Researcher: A methionine sits amid the strands of this site on the VWFD domain of honeybee vitellogenin, facing a helical minibinder of 82 residues.

The target sequence: TSCMLDKTRAQTFDGKDYPLRLGPCWHAVMTTYPRINPDNHNEKLHIPKDKSVSVLSRENEAGQKEVKVLLGSDKIKFVPGTTSQPEVFVNGEKIVVSRNKAYQKVEENEIIFEIYKMGDRFIGLTSDKFDVSLALDGERVMLKASEDYRYSVRGLCGNFDHDSTNDFVGPKNCLFRKPEHFVASYALISNQCE

The starting binder: KSRLEMVIIQLEFMLFNAEWDYKRGIDPSKTVDKLLDIVDDEKDEYPDIIDYDKFVEANNKGDLKKIIKLTKKTIKELKKLQ

Structure prediction before any mutation:
Amino acid sequence: TSCMLDKTRAQTFDGKDYPLRLGPCWHAVMTTYPRINPDNHNEKLHIPKDKSVSVLSRENEAGQKEVKVLLGSDKIKFVPGTTSQPEVFVNGEKIVVSRNKAYQKVEENEIIFEIYKMGDRFIGLTSDKFDVSLALDGERVMLKASEDYRYSVRGLCGNFDHDSTNDFVGPKNCLFRKPEHFVASYALISNQCE
Amino acid sequence: KSRLEMVIIQLEFMLFNAEWDYKRGIDPSKTVDKLLDIVDDEKDEYPDIIDYDKFVEANNKGDLKKIIKLTKKTIKELKKLQ
């Protein structure tokens, strides 16, 4: 099950196809969301920082997507450059991804995530620890997430609940009927992007 | 991830791209070019699974539906090696 964000259309994890206009503000594409505790409906199950995932995106005037991925405490940023492949920053430092060798973040002999080239245009990110994978080429963002995230996410990729008819749920759990209102509900409004 | 796992992941992303283009009538040339690059790079490692000549033939005919079918078959056969 995969989510797609293209120039003018998107598809949620559950298969809802909708028109997308992603503007200059950061939008939550997928972020971990606490489940309601089934044994106590007044309690939400906490997601520890080291297991939380967020994927954010915004577009420049040319329709190229900047993508930010938070994997626990690690921040990965894909920034449109002058070529078809974005420039990559890990925790604020620009990295070089070679054709023959993936960039790997390793902690205590565990590979936390890998960043790799997919031919001349696409760049990929994968993490066994967080069970997510993403691929992008500056115009499209494709995201795969483990079934373990089902019922536990919110964002432009929908709520991942096997039901595409209720995918337009905003961050405050309101169901939107129009895709433009759903998309706007996930914008992180700031002075820099008003 | 192993080489095989990485090839499967990349092909799965490209299949998703190709299916997206096919459903919407979008020009598939960027996606098809990348698909052919992946299978070209791996054809010698998996010669009994990757039939590169069939991918080239389908591309020369502009037959995206055939490319999608070949990609699905290739992914299925590669997964049997896991």

Modeller: Every structure here, and every gain, loss or tie, is a computational estimate, not a measurement. Each variant is built on and compared with the best design so far, the template. Mutations are always in the binder.

Researcher: Binder F16 rests on target S2, C3, M4 and M142, and K34 on target R121 and F122. What does F16->Y/K34->Y do to predicted affinity?

Modeller: Raises it, and this becomes the template. Y16 adds hydrogen bonds to target Q11 and the M4 backbone, while Y34 lies against target M118 and G119. Removing a positive charge beside R121 may help, but neither mutation is isolated.

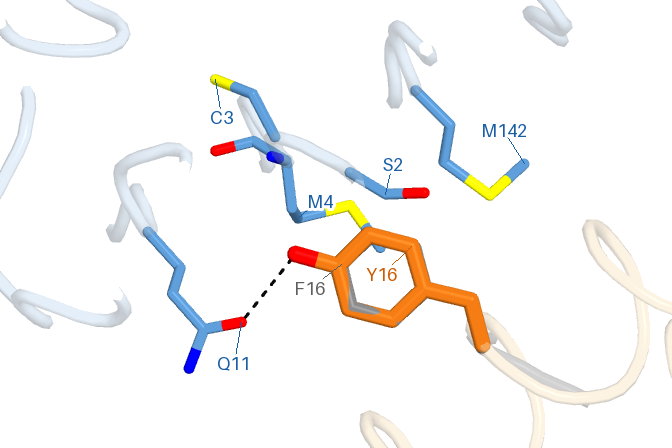
F16->Y by target M4, Q11 and M142, with the old side chain gray, the new orange and target residues blue. Each close-up shows one of several predicted models, with close polar atoms joined by dashes; the discussion ignores those that don't recur across predictions.

Researcher: Y16 has those hydrogen bonds, and R24 pairs with target D17 near positive R9. Does Y16->F/R24->H tighten or loosen the modelled complex?

Modeller: Neither, so the template stays. F16 loses the bonds, and H24 hydrogen bonds to target R9. Either the hydroxyl matters little or the changes offset each other.

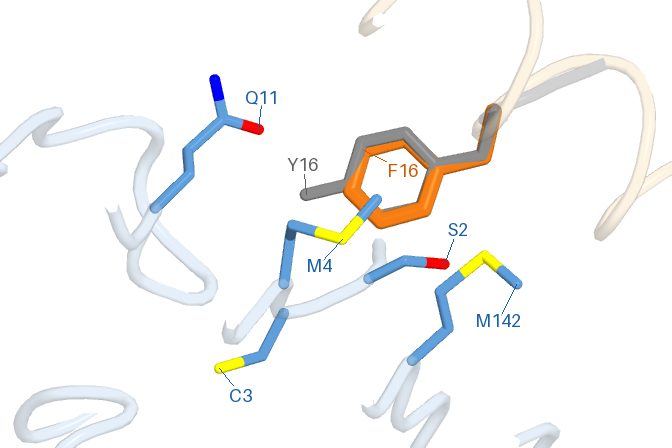
Y16->F beside target M4, Q11 and M142.

Researcher: Q10 touches target Y116 and M118, F13 sits among target M118, S133, L134, A135, M142 and K144, and M14 meets target F122. Does Q10->V/F13->Y/M14->F raise, lower or preserve predicted binding?

Modeller: Lowers it sharply, and the binder sits differently. V10 and F14 contact target F122, while Y13 hydrogen bonds to target D6 and R140. Together, these shapes probably fit the original arrangement poorly.

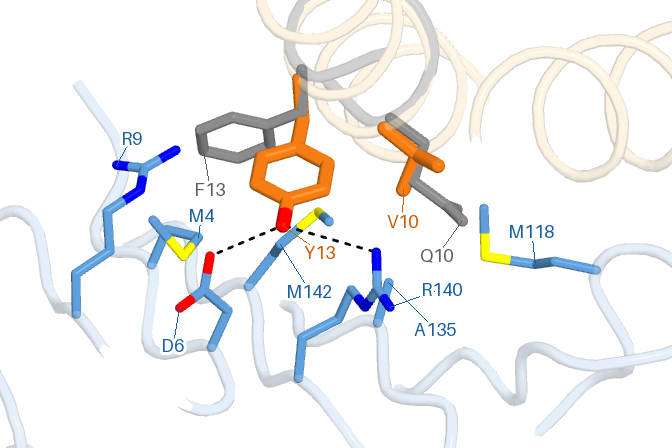
F13->Y and Q10->V near target D6, R140 and M142, with the old binder laid onto the new pose.

Researcher: E12 forms a salt bridge with target K144, and M14 leans on target F122. How does E12->D/M14->N compare with the template?

Modeller: Its predicted affinity falls far short. D12 keeps the bridge, but N14 makes no lasting contact. A short polar side chain is probably a poor substitute for methionine against an aromatic ring.

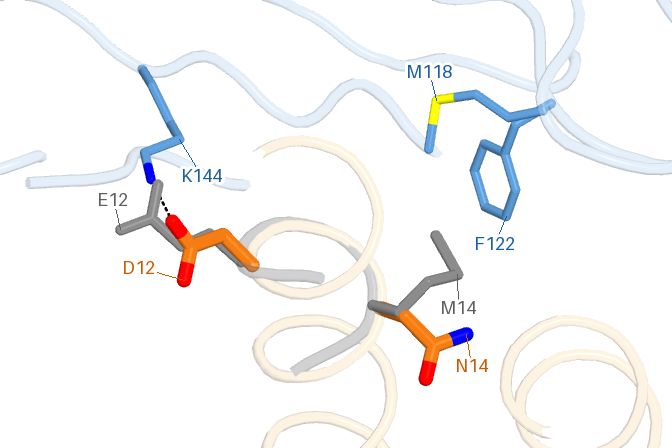
E12->D/M14->N with target M118, F122 and K144.

Researcher: N17 hydrogen bonds to target R140 and touches M142; Y34 covers target M118 and G119. Is N17->A/Y34->K a gain or a loss for predicted binding?

Modeller: Seemingly a wash. A17 retains only M142, and K34 reaches target M118, G119 and F122. The bond to R140 looks dispensable.

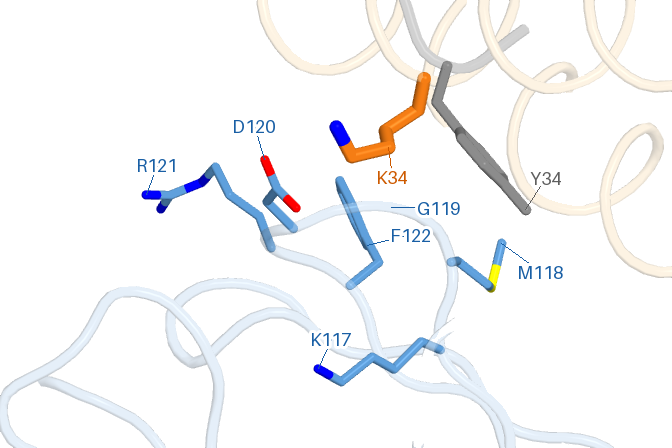
Y34->K near target M118, G119 and F122.

Researcher: Y16 bonds to target M4 and Q11. W20 spreads over target M4, R9, A10 and Q11 and hydrogen bonds to D6. Is predicted binding stronger or weaker with Y16->F/W20->Y?

Modeller: About equal. F16 keeps its nonpolar contacts, while Y20 touches target M4 and R140 and still bonds to D6. Another aromatic hydrogen bond donor can apparently stand in for tryptophan.

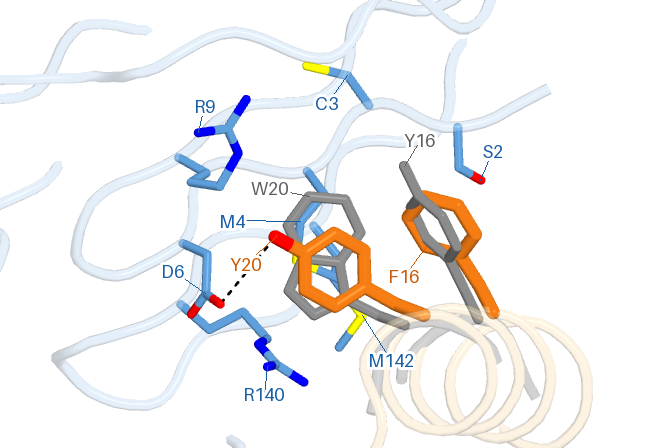
W20->Y and Y16->F with target M4, D6, R140 and M142.

Researcher: K1 pairs with target D128 and bonds through its backbone to E114, Y16 bonds to target M4 and Q11, and K23 pairs with target D17. What does K1->M/Y16->F/K23->N do to affinity?

Modeller: Predicted affinity holds steady. Those salt bridges and the hydroxyl's bonds disappear, but M1 keeps the backbone bond and meets target Y116. New packing may compensate, or the lost interactions may be worth little.

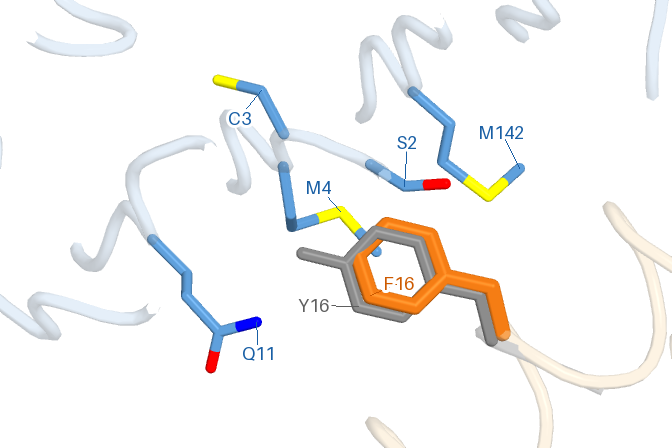
Y16->F among target S2, C3, M4 and Q11.

Researcher: Binder D37 and D41 have no stable target contact, unlike Y16 with its hydrogen bonds. Does Y16->F/D37->S/D41->F tighten or loosen the modelled complex?

Modeller: It tightens it slightly, and all three mutations enter the template. F16 gives up the bonds, and neither S37 nor F41 engages the target. Binder K30 now touches target F122, but the contacts offer no clear explanation.

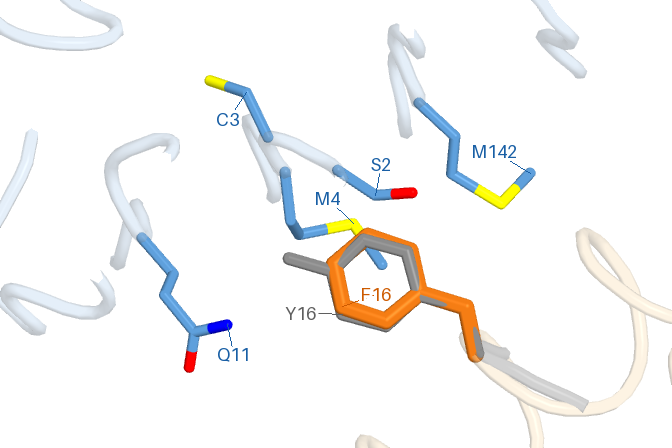
Y16->F against target S2, C3, M4 and M142.

Researcher: I9 touches target S133, T31 grazes target F122, and Y34 lies on target M118 and G119. Does I9->L/T31->V/Y34->T raise, lower or preserve predicted binding?

Modeller: Preserves it. L9 adds target K144, V31 remains peripheral, and T34 meets target M118 and F122. Position 34 seems not to require a ring.

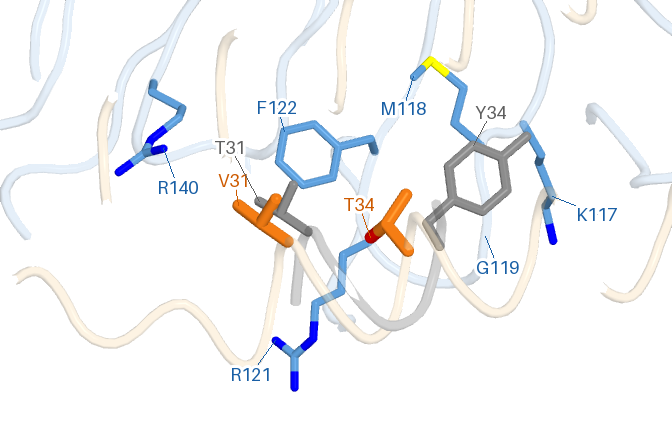
Y34->T and T31->V near target M118, F122 and R140.

Researcher: K1 holds target E114 and D128, F13 fills the patch around target A135, and R24 pairs with target D17. How does K1->N/F13->I/R24->E compare with the template?

Modeller: It falls short in predicted affinity. N1 disengages, I13 reaches only target M118 and M142, and E24 puts a negative charge beside target D17. Lost contact and repulsion could both contribute.

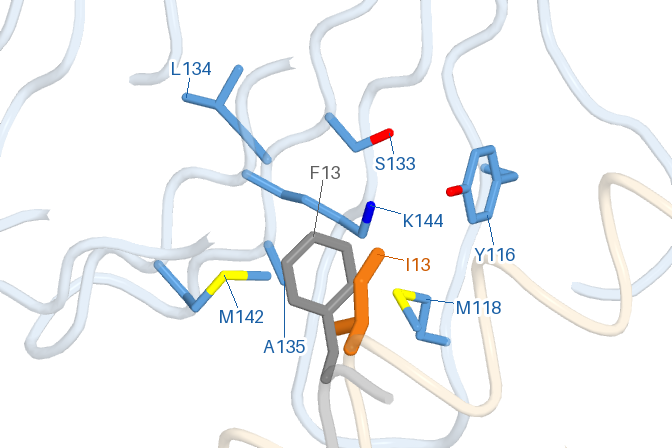
F13->I among target M118, S133, A135 and M142.

Researcher: Besides its bond to target E114, K1 touches T126 and D128, while I26 only skims target D6 and R140. Is K1->T/I26->Y a gain or a loss?

Modeller: Seemingly neither, by the prediction. T1 keeps the backbone bond and adds hydrogen bonds to target E114 and D128, which may replace the salt bridge. Y26 stays at the fringe.

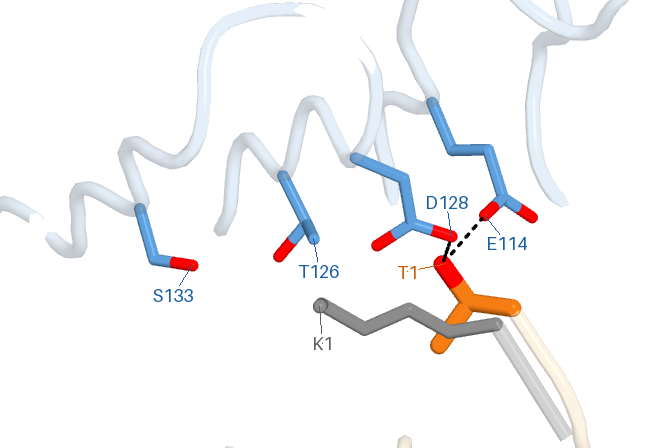
K1->T beside target E114, T126 and D128.

Researcher: N17 bonds to target R140, W20 bonds to target D6, and T31 brushes target F122. Is predicted binding stronger or weaker with N17->L/W20->F/T31->F?

Modeller: Much weaker. L17 and F31 both contact target F122, but F20 cannot hydrogen bond to D6 and leaves target R9 and A10. That loss is a plausible cause, as is the added bulk at 17 and 31.

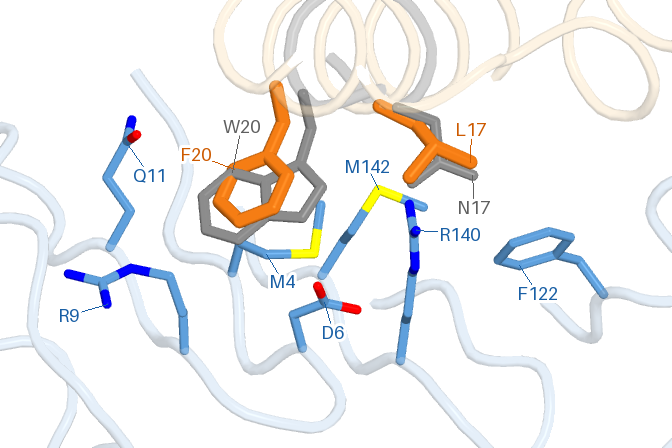
W20->F and N17->L with target D6, F122 and R140.

Researcher: N17 and W20 bond to target R140 and D6 respectively, and E19 has no regular partner. What does N17->F/E19->Q/W20->Y do to predicted affinity?

Modeller: Lowers it greatly. F17 lodges among target M4, F122, A135, R140 and M142, Q19 stays free, and Y20 lacks the D6 bond. Since tyrosine makes that bond in the earlier variant, the large ring at 17 may be displacing it.

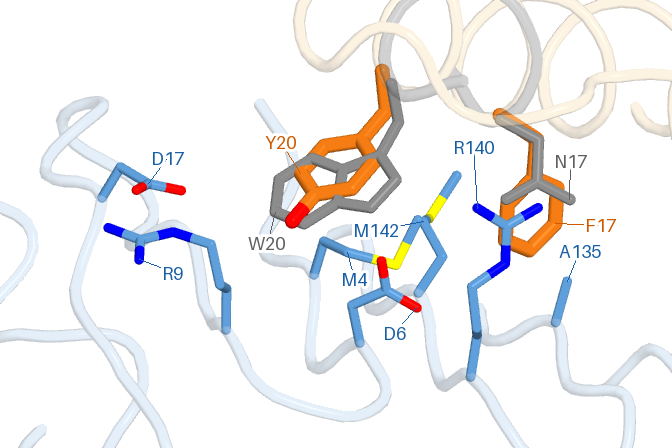
W20->Y and N17->F near target M4, D6, A135 and M142.

Researcher: W20 spans the surface around target D6, and Y34 covers target M118 and G119. Does W20->L/Y34->T tighten or loosen the modelled complex?

Modeller: It loosens it considerably. L20 touches only target M4, and T34 only target F122. Threonine at 34 is tolerated in another variant, so losing tryptophan's broad ring and hydrogen bond is the likelier cause.

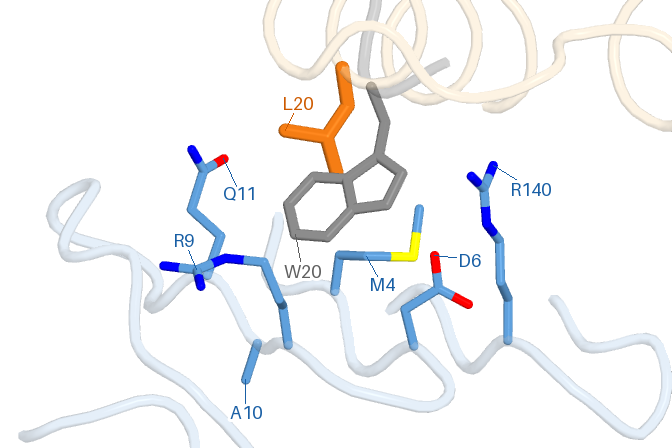
W20->L with target M4, D6, R9 and Q11.

Researcher: N17 bonds to target R140, R24 sits between target D17 and R9, and T31 hardly reaches target F122. Does N17->G/R24->H/T31->V raise, lower or preserve predicted binding?

Modeller: Raises it slightly, and the template takes all three. G17 and V31 make only glancing contacts, while H24 rests on target R9 and hydrogen bonds to target D17. Mostly neutral histidine may ease repulsion from R9, though its earlier variant only ties.

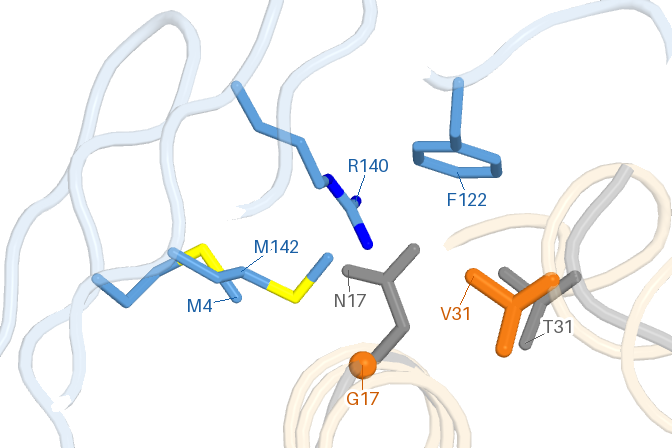
N17->G and T31->V by target M4, F122, R140 and M142.

Researcher: K1 holds target E114 and D128, K30 now pairs with target E139 beside R121, and Y34 meets target M118 and G119. How does K1->S/K30->E/Y34->K compare with the template?

Modeller: It falls far below in predicted affinity. S1 loses contact, E30 pairs with target R121 but approaches negative D137, and K34 adds target F122. The detached terminus or the new repulsion may be responsible.

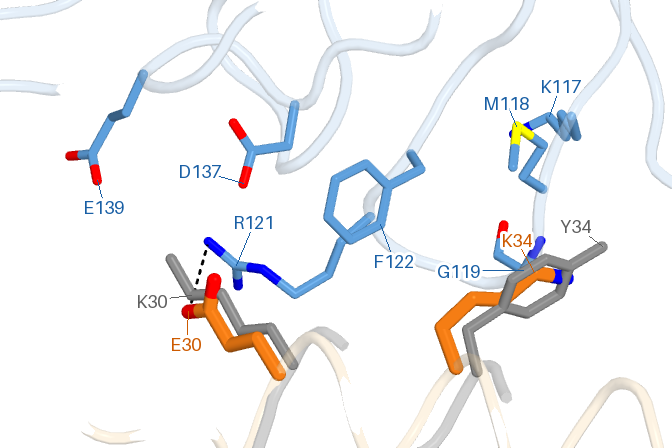
K30->E and Y34->K near target R121, F122, D137 and E139.

Researcher: A18 has no settled contact, K30 meets target R121 and E139, and V31 grazes target F122 and R140. Is A18->L/K30->Y/V31->I a gain or a loss?

Modeller: Seemingly a wash for predicted binding. L18 stays uninvolved, Y30 lies against target R121, and I31 reaches target F122. The salt bridge to E139 appears replaceable.

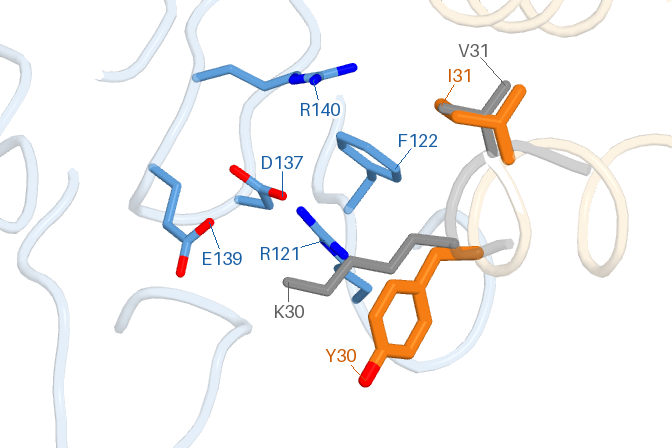
K30->Y and V31->I with target R121, F122 and E139.

Researcher: Q10 touches target Y116 and M118, F13 sits by target A135, and F16 covers target S2, C3, M4 and M142. Is predicted binding stronger or weaker with Q10->L/F13->Y/F16->I?

Modeller: About equal. L10 keeps the same partners, Y13 adds hydrogen bonds to target S133 and the L134 backbone, and I16 trades target C3 and M4 for K144. Gains and losses may cancel. Tyrosine can fit at 13, so it alone probably doesn't explain the earlier change of pose.

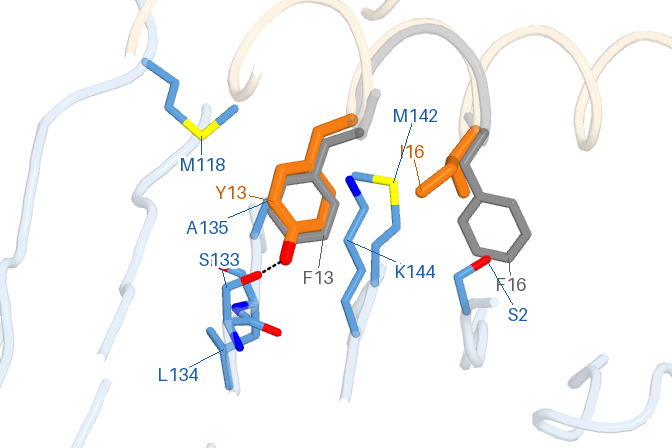
F13->Y and F16->I among target S2, S133, L134 and K144.

Researcher: Which design ranks highest overall?

Modeller: The template carrying N17->G/R24->H/T31->V/K34->Y/D37->S/D41->F. It is predicted to bind far better than the start, with a confidently modelled interface.

Its sequence: KSRLEMVIIQLEFMLFGAEWDYKHGIDPSKVVDYLLSIVDFEKDEYPDIIDYDKFVEANNKGDLKKIIKLTKKTIKELKKLQ

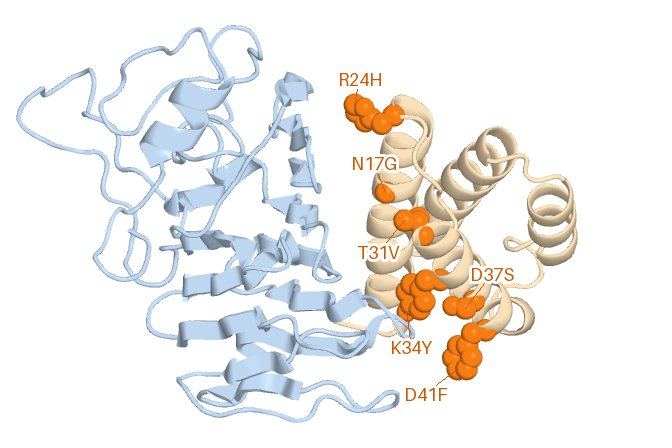
The whole complex, with the target pale blue, the binder pale orange and side chains that differ from the start as orange spheres.

Researcher: What does this target want from a binder?

Modeller: The predictions favor an interface carried by the first helix: an aromatic ring at 13 against target A135 and M142, methionine at 14 against target F122, and a hydrophobic side chain at 16. At 20 they favor an aromatic donor that reaches target D6, with tryptophan the most dependable.

Around that core, they favor a small residue at 17, histidine or arginine at 24, and a first residue that keeps its backbone bond to target E114. Tyrosine suits 34, though alternatives can tie. Since the mutations come in groups, the warnings are inferences: avoid bulk at 17, smaller side chains at 13 or 14, losing the donor at 20, and negative charges at 24 or 30 beside the target's aspartates.